Designing a nanobody against an archaeal DUF3227 protein

The target was a DUF3227 domain-containing protein from Archaea. Its site combined helices and loops near the C-terminus with a loop near the N-terminus, and offered aromatic, aliphatic and charged side chains.

Target sequence: MMSMATRAREPSSTNPSGNFWPAQKSSGNSNSAPEEAFSSLLTGIVCDALSNALGRYVLDILASKGLLDDSDNPKEFDRELQSLFGNGASVLERIVVKDLYRKLSIPYDSDARFDYEKSLATAKEVCFVESRLK

Starting nanobody (VHH) sequence: EVQLVESGGGLVQPGGSLTLSCAASGSTSSINRMAWYRQAPGKKRELVAGITLAGNANYMDSVKGRFTISRDNAKNSVYLQMNSLRAEDTAVYYCAALSVRSNELYQYWGQGTLVTVSS

The two are predicted to dock like this:
Amino acid sequence: MMSMATRAREPSSTNPSGNFWPAQKSSGNSNSAPEEAFSSLLTGIVCDALSNALGRYVLDILASKGLLDDSDNPKEFDRELQSLFGNGASVLERIVVKDLYRKLSIPYDSDARFDYEKSLATAKEVCFVESRLK
Amino acid sequence: EVQLVESGGGLVQPGGSLTLSCAASGSTSSINRMAWYRQAPGKKRELVAGITLAGNANYMDSVKGRFTISRDNAKNSVYLQMNSLRAEDTAVYYCAALSVRSNELYQYWGQGTLVTVSS
Repeated sequence: MMSMATRAREPSSTNPSGNFWPAQKSSGNSNSAPEEAFSSLLTGIVCDALSNALGRYVLDILASKGLLDDSDNPKEFDRELQSLFGNGASVLERIVVKDLYRKLSIPYDSDARFDYEKSLATAKEVCFVESRLK
Repeated sequence: EVQLVESGGGLVQPGGSLTLSCAASGSTSSINRMAWYRQAPGKKRELVAGITLAGNANYMDSVKGRFTISRDNAKNSVYLQMNSLRAEDTAVYYCAALSVRSNELYQYWGQGTLVTVSS
């Protein structure tokens, strides 16, 4: 409450719904957009986590049915995992988030209420900061 | 409840050097990244350099080789050493901190310090 309400911001000089850092506009270069870089990172993390948890054969079957097509859409991916695994979906999702946070060198708070979409939104903003500098 | 205070701005001639400092206070244990931004008159604020808690630094292309970001984790401070300054480096420079707490992102900004590069 009070601690959350006391964070400092510059609302008139920043995009409140946007990035911590300004979006890098393409200048005609063939460099990847920050969005594409995050999607590639997330898809790799998802593939590795599901392969380790389910085995390559099961992952290949689920991928052939389009599971990985939505790996960069957290809301839809969560729905698909819930449909397939019920309560097991959150176990897989926690593995994905934990590996992603480790890859980005940000702390994961396992005591916080788990929210897949929020956790990925946080990681995405951090990744945009890193990608836009490179 | 993170406060950032910049210092070290001023007037300098082209080719000169300047060191900016930014001190963080308050709830600093959750700060994960710190960065310097700048905003020239009539332009959008742009990222100049960023640094992770582990000390990994990244720079915008136009300042690579001229600017060096560093941090002192014990003092919760970040520095921007600016060398070979050019007129286009004239801007208000802002310190920013990115904190991750309870798996949520928080952003903090300083008040800015003016750097003027003029003959």

Every complex was modelled, and effects on binding were computed from those models rather than measured. Numbering is sequential along each chain and follows no antibody scheme. Each variant was made from, and compared with, the best nanobody so far, called the template.

In the starting model, the nanobody's CDR1 hydrogen-bonded to the backbone of target L104 and S105 and formed a salt bridge with target E130. CDR3 lay against target Y101, Y108, K118 and T122, while framework Y37 and L47 covered target F20, W21 and L133.

The first variant, G50D in CDR2, was predicted to bind worse. The glycine had only grazed target L133, and with aspartate no reliable complex emerged. A carboxylate near a hydrophobic surface is costly without a partner, which may have been the difficulty.

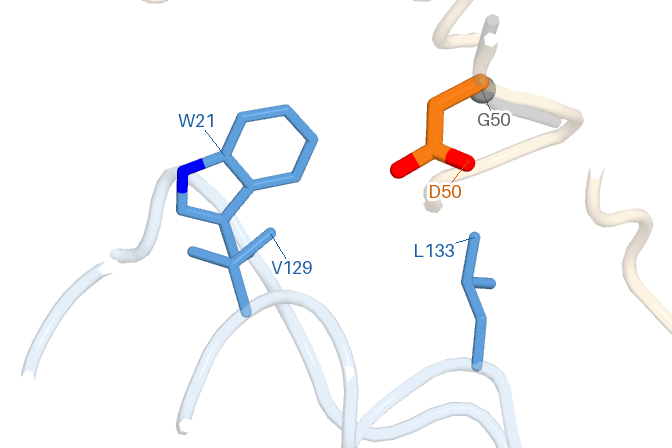
G50D is shown with target W21, V129 and L133, with the old residue in gray, the new one in orange and the target's residues in blue. The close-ups each come from a single predicted structure, whose polar contacts are dashed; the text goes by what most predictions agree on, which may be fewer bonds.

Three CDR3 changes, L98Y, V100Y and Y108F, were together disfavored by the calculation. The original residues had rested on target F20, T122 and R7, respectively, and the variant could not be placed with confidence. The tyrosines may have been too bulky for spaces occupied by aliphatic groups, but no change was tested alone.

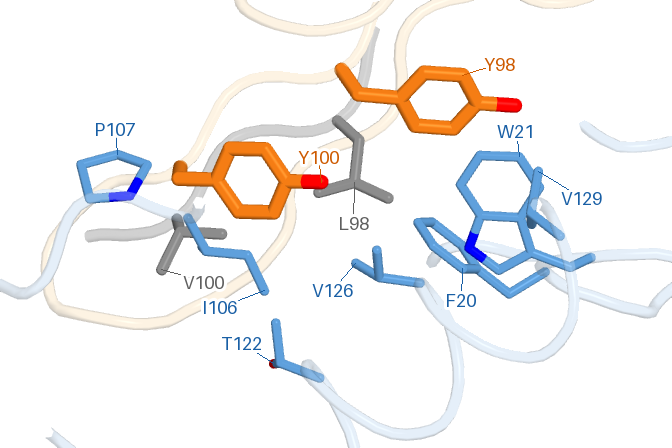
V100Y and L98Y are shown with target F20, W21, I106, P107, T122, V126 and V129.

For T52R in CDR2, the predicted effect was positive. Threonine had scarcely reached target E130, whereas the longer arginine formed a salt bridge with it and a hydrogen bond to target S105. Nanobody V100 also gained contact with target I106. The new polar interactions plausibly explained the gain, and this variant became the template.

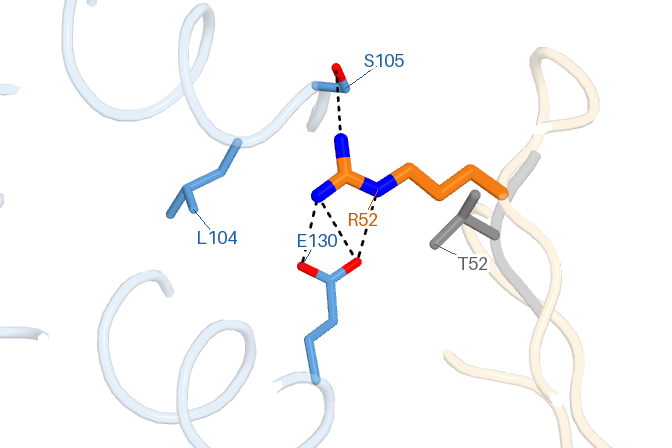
T52R is shown with target L104, S105 and E130.

N103W in CDR3 was expected to help. Asparagine had touched target Y101, Y108 and D109 and hydrogen-bonded to the D109 backbone. Tryptophan kept that packing and extended it to target A112, F114, K118 and S119, bonding instead to the backbone of target R113. The hydrogen bond from its own backbone to target T122 remained. The indole probably filled space that asparagine had left empty while still supplying a hydrogen-bond donor, and the change was carried forward.

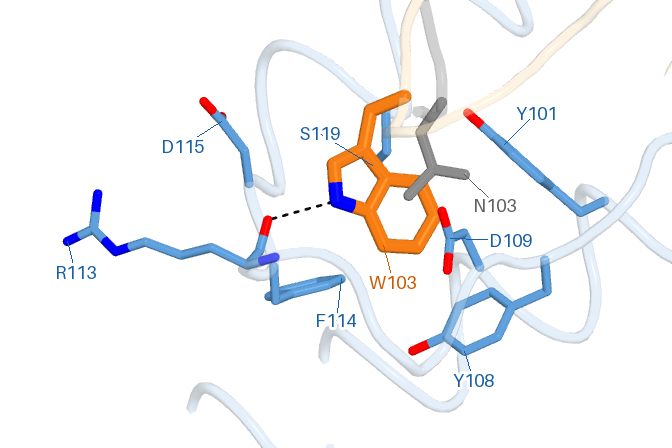
N103W is shown with target Y101, Y108, D109, R113, F114, D115 and S119.

Combining R33L, R52N and W103D, one in each CDR, gave a variant predicted to bind far worse. Both arginines had formed salt bridges with target E130, and the tryptophan had packed broadly between target Y101 and S119. No dependable pose was found. Trading the large ring for a small charged group was a likely cause, although the lost bridges could have contributed.

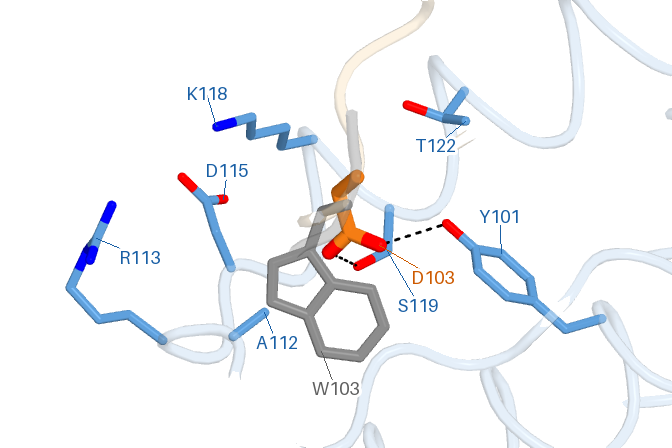
W103D is shown with target Y101, A112, R113, D115, K118, S119 and T122.

N32R in CDR1 was strongly disfavored by the calculation. Asparagine had hydrogen-bonded to the backbone of target S105 and leaned on target I106. With arginine the placement of the nanobody became uncertain, perhaps because a long, charged side chain did not fit so close to this loop.

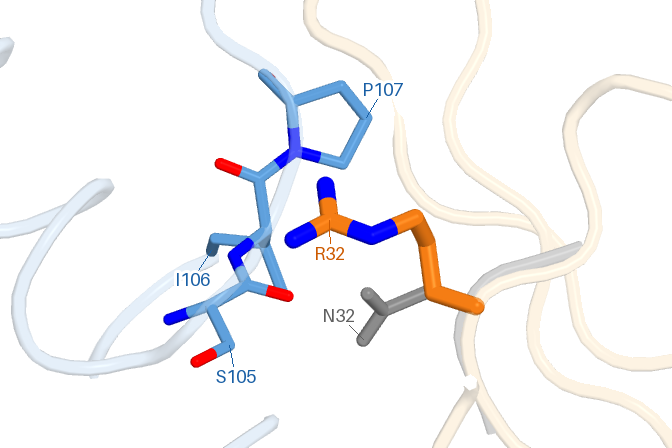
N32R is laid onto the template's pose beside target S105, I106 and P107.

E104D in CDR3 left predicted binding about the same. The shorter aspartate kept the salt bridge with target K118 but no longer packed against it. Elsewhere, nanobody R45 and Q107 picked up contacts with target N19 and P22, respectively. Charge seemed to matter more here than length, and the template kept its glutamate.

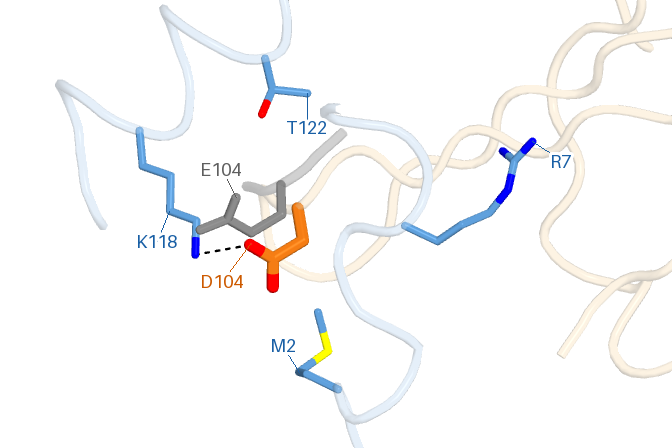
E104D is shown with target M2, R7, K118 and T122.

G50D was tried again, now on the template carrying R52 and W103, and was expected to hurt. Aspartate pressed against target L133, which glycine had only brushed, but gained no salt bridge. The nanobody shifted, and its Y108 met target A5. Its N32 left target I106, while its R33 and Y59 lost hydrogen bonds to the backbone of target L104 and K134. An unpaired charge was again a plausible cost.

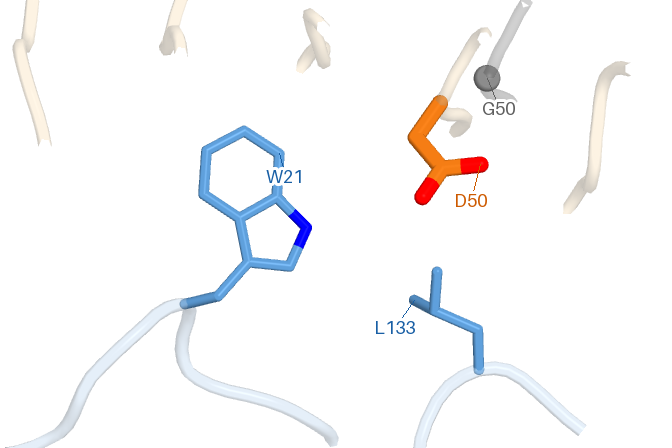
G50D is shown with target W21 and L133.

With R33K in CDR1 and L105I and Y108W in CDR3, the predicted effect was strongly negative. Lysine preserved arginine's bonds to target L104 and E130, though it packed against target S105 instead of E130. Isoleucine added target T122 and V126 to the existing contact with E125, and position 108 stayed marginal. However, the pose moved, and nanobody N32, Y59 and V100 lost contacts with target I106, K134 and T122, respectively. The local contacts did not explain so large a decline, which may have come from the movement.

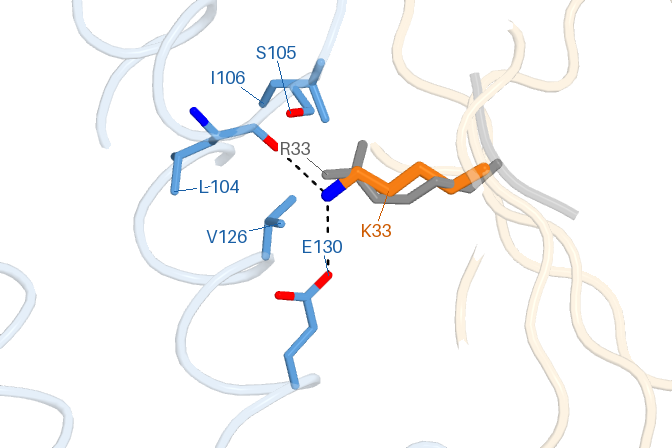
R33K is shown with target L104, S105, I106, V126 and E130.

The calculation favored the combination of R52N and N56R in CDR2 with S99A in CDR3. Position 52 gave up its salt bridge and now hardly touched target E130, while positions 56 and 99 had no stable contact before or after. In a shifted pose, nanobody L105 gained target T122, while nanobody N32, R33 and Y59 lost their links to target I106, L104 and K134. These contacts did not account for the improvement, especially as the same losses had accompanied G50D. All three changes entered the template.

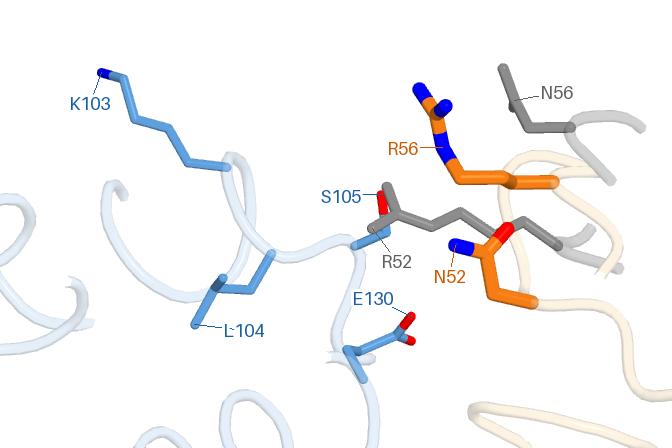
R52N and N56R are shown with target K103, L104, S105 and E130.

On this template, N32R was predicted to bind far worse. Asparagine now made only glancing contact with target S105, I106, P107 and V126, yet arginine again left the complex without a convincing pose. Since the asparagine's hydrogen bond was already gone, the size or charge of arginine was the likelier problem.

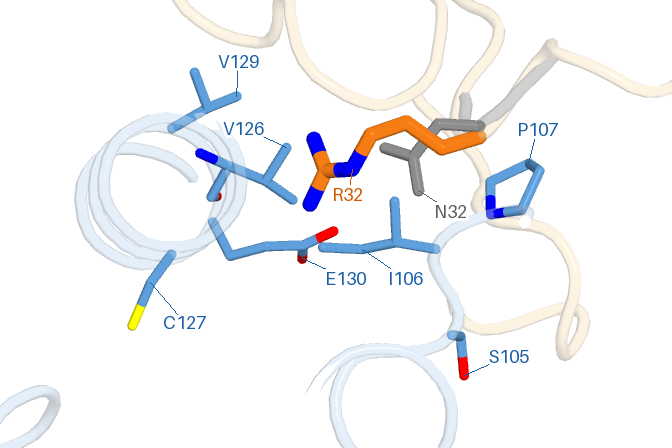
N32R is laid onto the template's pose near target S105, I106, P107, V126, C127, V129 and E130.

R33V in CDR1, together with G50D and A54G in CDR2, was expected to help. Valine lost arginine's salt bridge to target E130 but packed against E130 and W21, and position 54 still only skimmed target S105. The pose shifted, and the new aspartate formed a salt bridge with target R132 where glycine had made no steady contact. That target arginine also gained a hydrogen bond with nanobody Y37 and packing from nanobody L47, while nanobody N52 settled against target E130.

All three changes were kept. G50D had twice been disfavored alone, but here its charge had a partner. The smaller residue at position 33 may have allowed this arrangement, although no variant isolated its contribution.

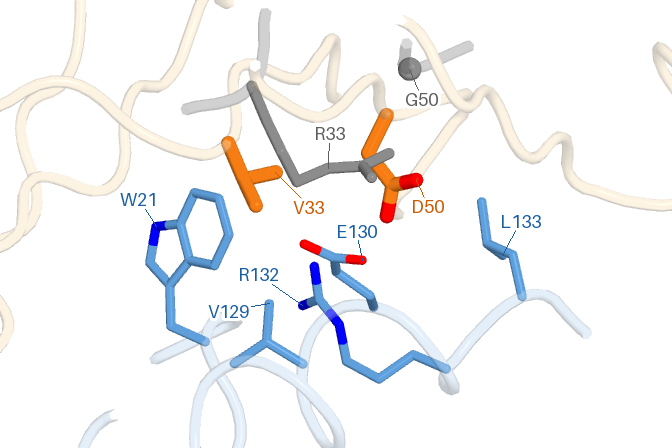
R33V and G50D are shown with target W21, V129, E130, R132 and L133.

The predicted effect of S102G in CDR3 was negative. Both residues hydrogen-bonded through their backbone to target D109, so the differences lay elsewhere. Nanobody Y37 gained packing on target W21 but lost its bond to the F20 backbone, and nanobody V100 left target P107. Glycine may have loosened the loop, and serine was retained.

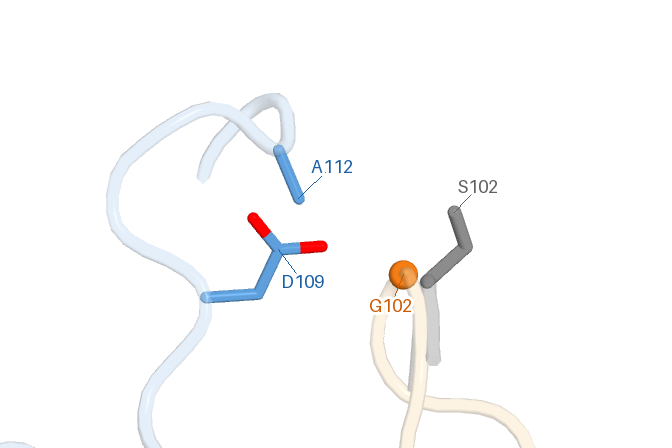
S102G is shown with target D109 and A112.

I31L in CDR1, with R56N and Y59T in CDR2, was expected to hurt greatly. Positions 31 and 59 lost faint contacts with target P107 and L133, while the new asparagine lay against target L133 and K134, where arginine had held no steady contact. Nanobody A35 and W103 gained packing on target W21 and D109. However, nanobody L47 parted from target R132, and nanobody N52 lost both its hydrogen bond and its packing with target E130. Those losses may have outweighed the gains, but no single change could be blamed.

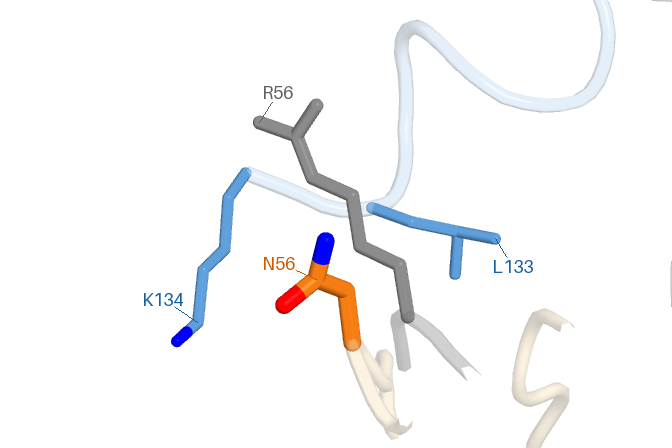
R56N is shown with target L133 and K134.

The calculation strongly disfavored L98G in CDR3. Leucine had packed against target W21 and V129, and without it no reliable binding mode was found. Glycine probably left a hydrophobic gap and made the loop more flexible, so the template stayed as it was.

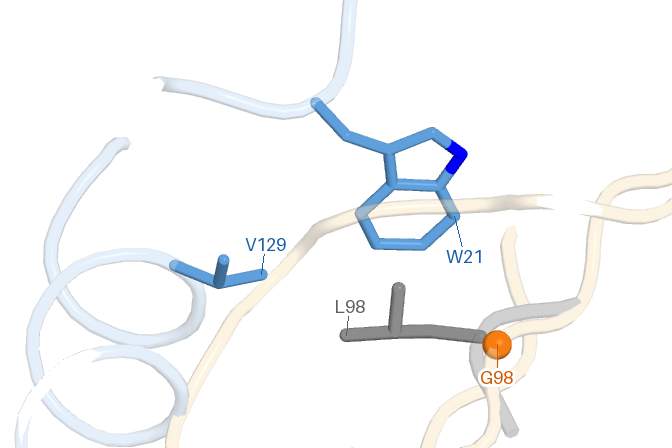
L98G is laid onto the template's pose beside target W21 and V129.

The best design overall carried R33V, G50D, T52N, A54G, N56R, S99A and N103W. It was predicted to bind far better than the starting nanobody, with a confidently modelled interface.

Final sequence: EVQLVESGGGLVQPGGSLTLSCAASGSTSSINVMAWYRQAPGKKRELVADINLGGRANYMDSVKGRFTISRDNAKNSVYLQMNSLRAEDTAVYYCAALAVRSWELYQYWGQGTLVTVSS

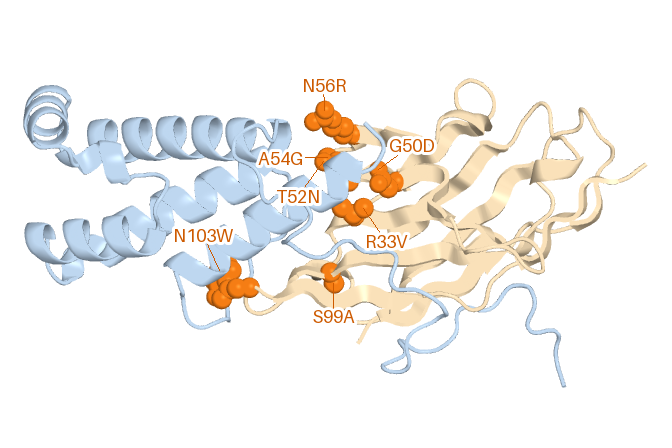
The whole final complex is shown with the target in pale blue, the nanobody in pale orange and the side chains that differ from the start as orange spheres.

Against this target, the predictions favored a large aromatic side chain at nanobody position 103, with tryptophan lying among target Y101, Y108 and F114. Beside it they favored serine over glycine at 102 and accepted either acidic residue at 104, opposite target K118. Nanobody V33, Y37 and L98 gave hydrophobic cover to target F20, W21 and V129, while nanobody V100 covered target I106 and P107. In the preferred pose, nanobody D50 paired with target R132 and nanobody N52 hydrogen-bonded to target E130, an arrangement reached only through combined changes.

The predictions disfavored arginine at nanobody position 32, glycine at 98 and aspartate at 50 without a positive partner. With less certainty, since each came with other changes, they also argued against aspartate at 103 and tyrosines at 98 and 100.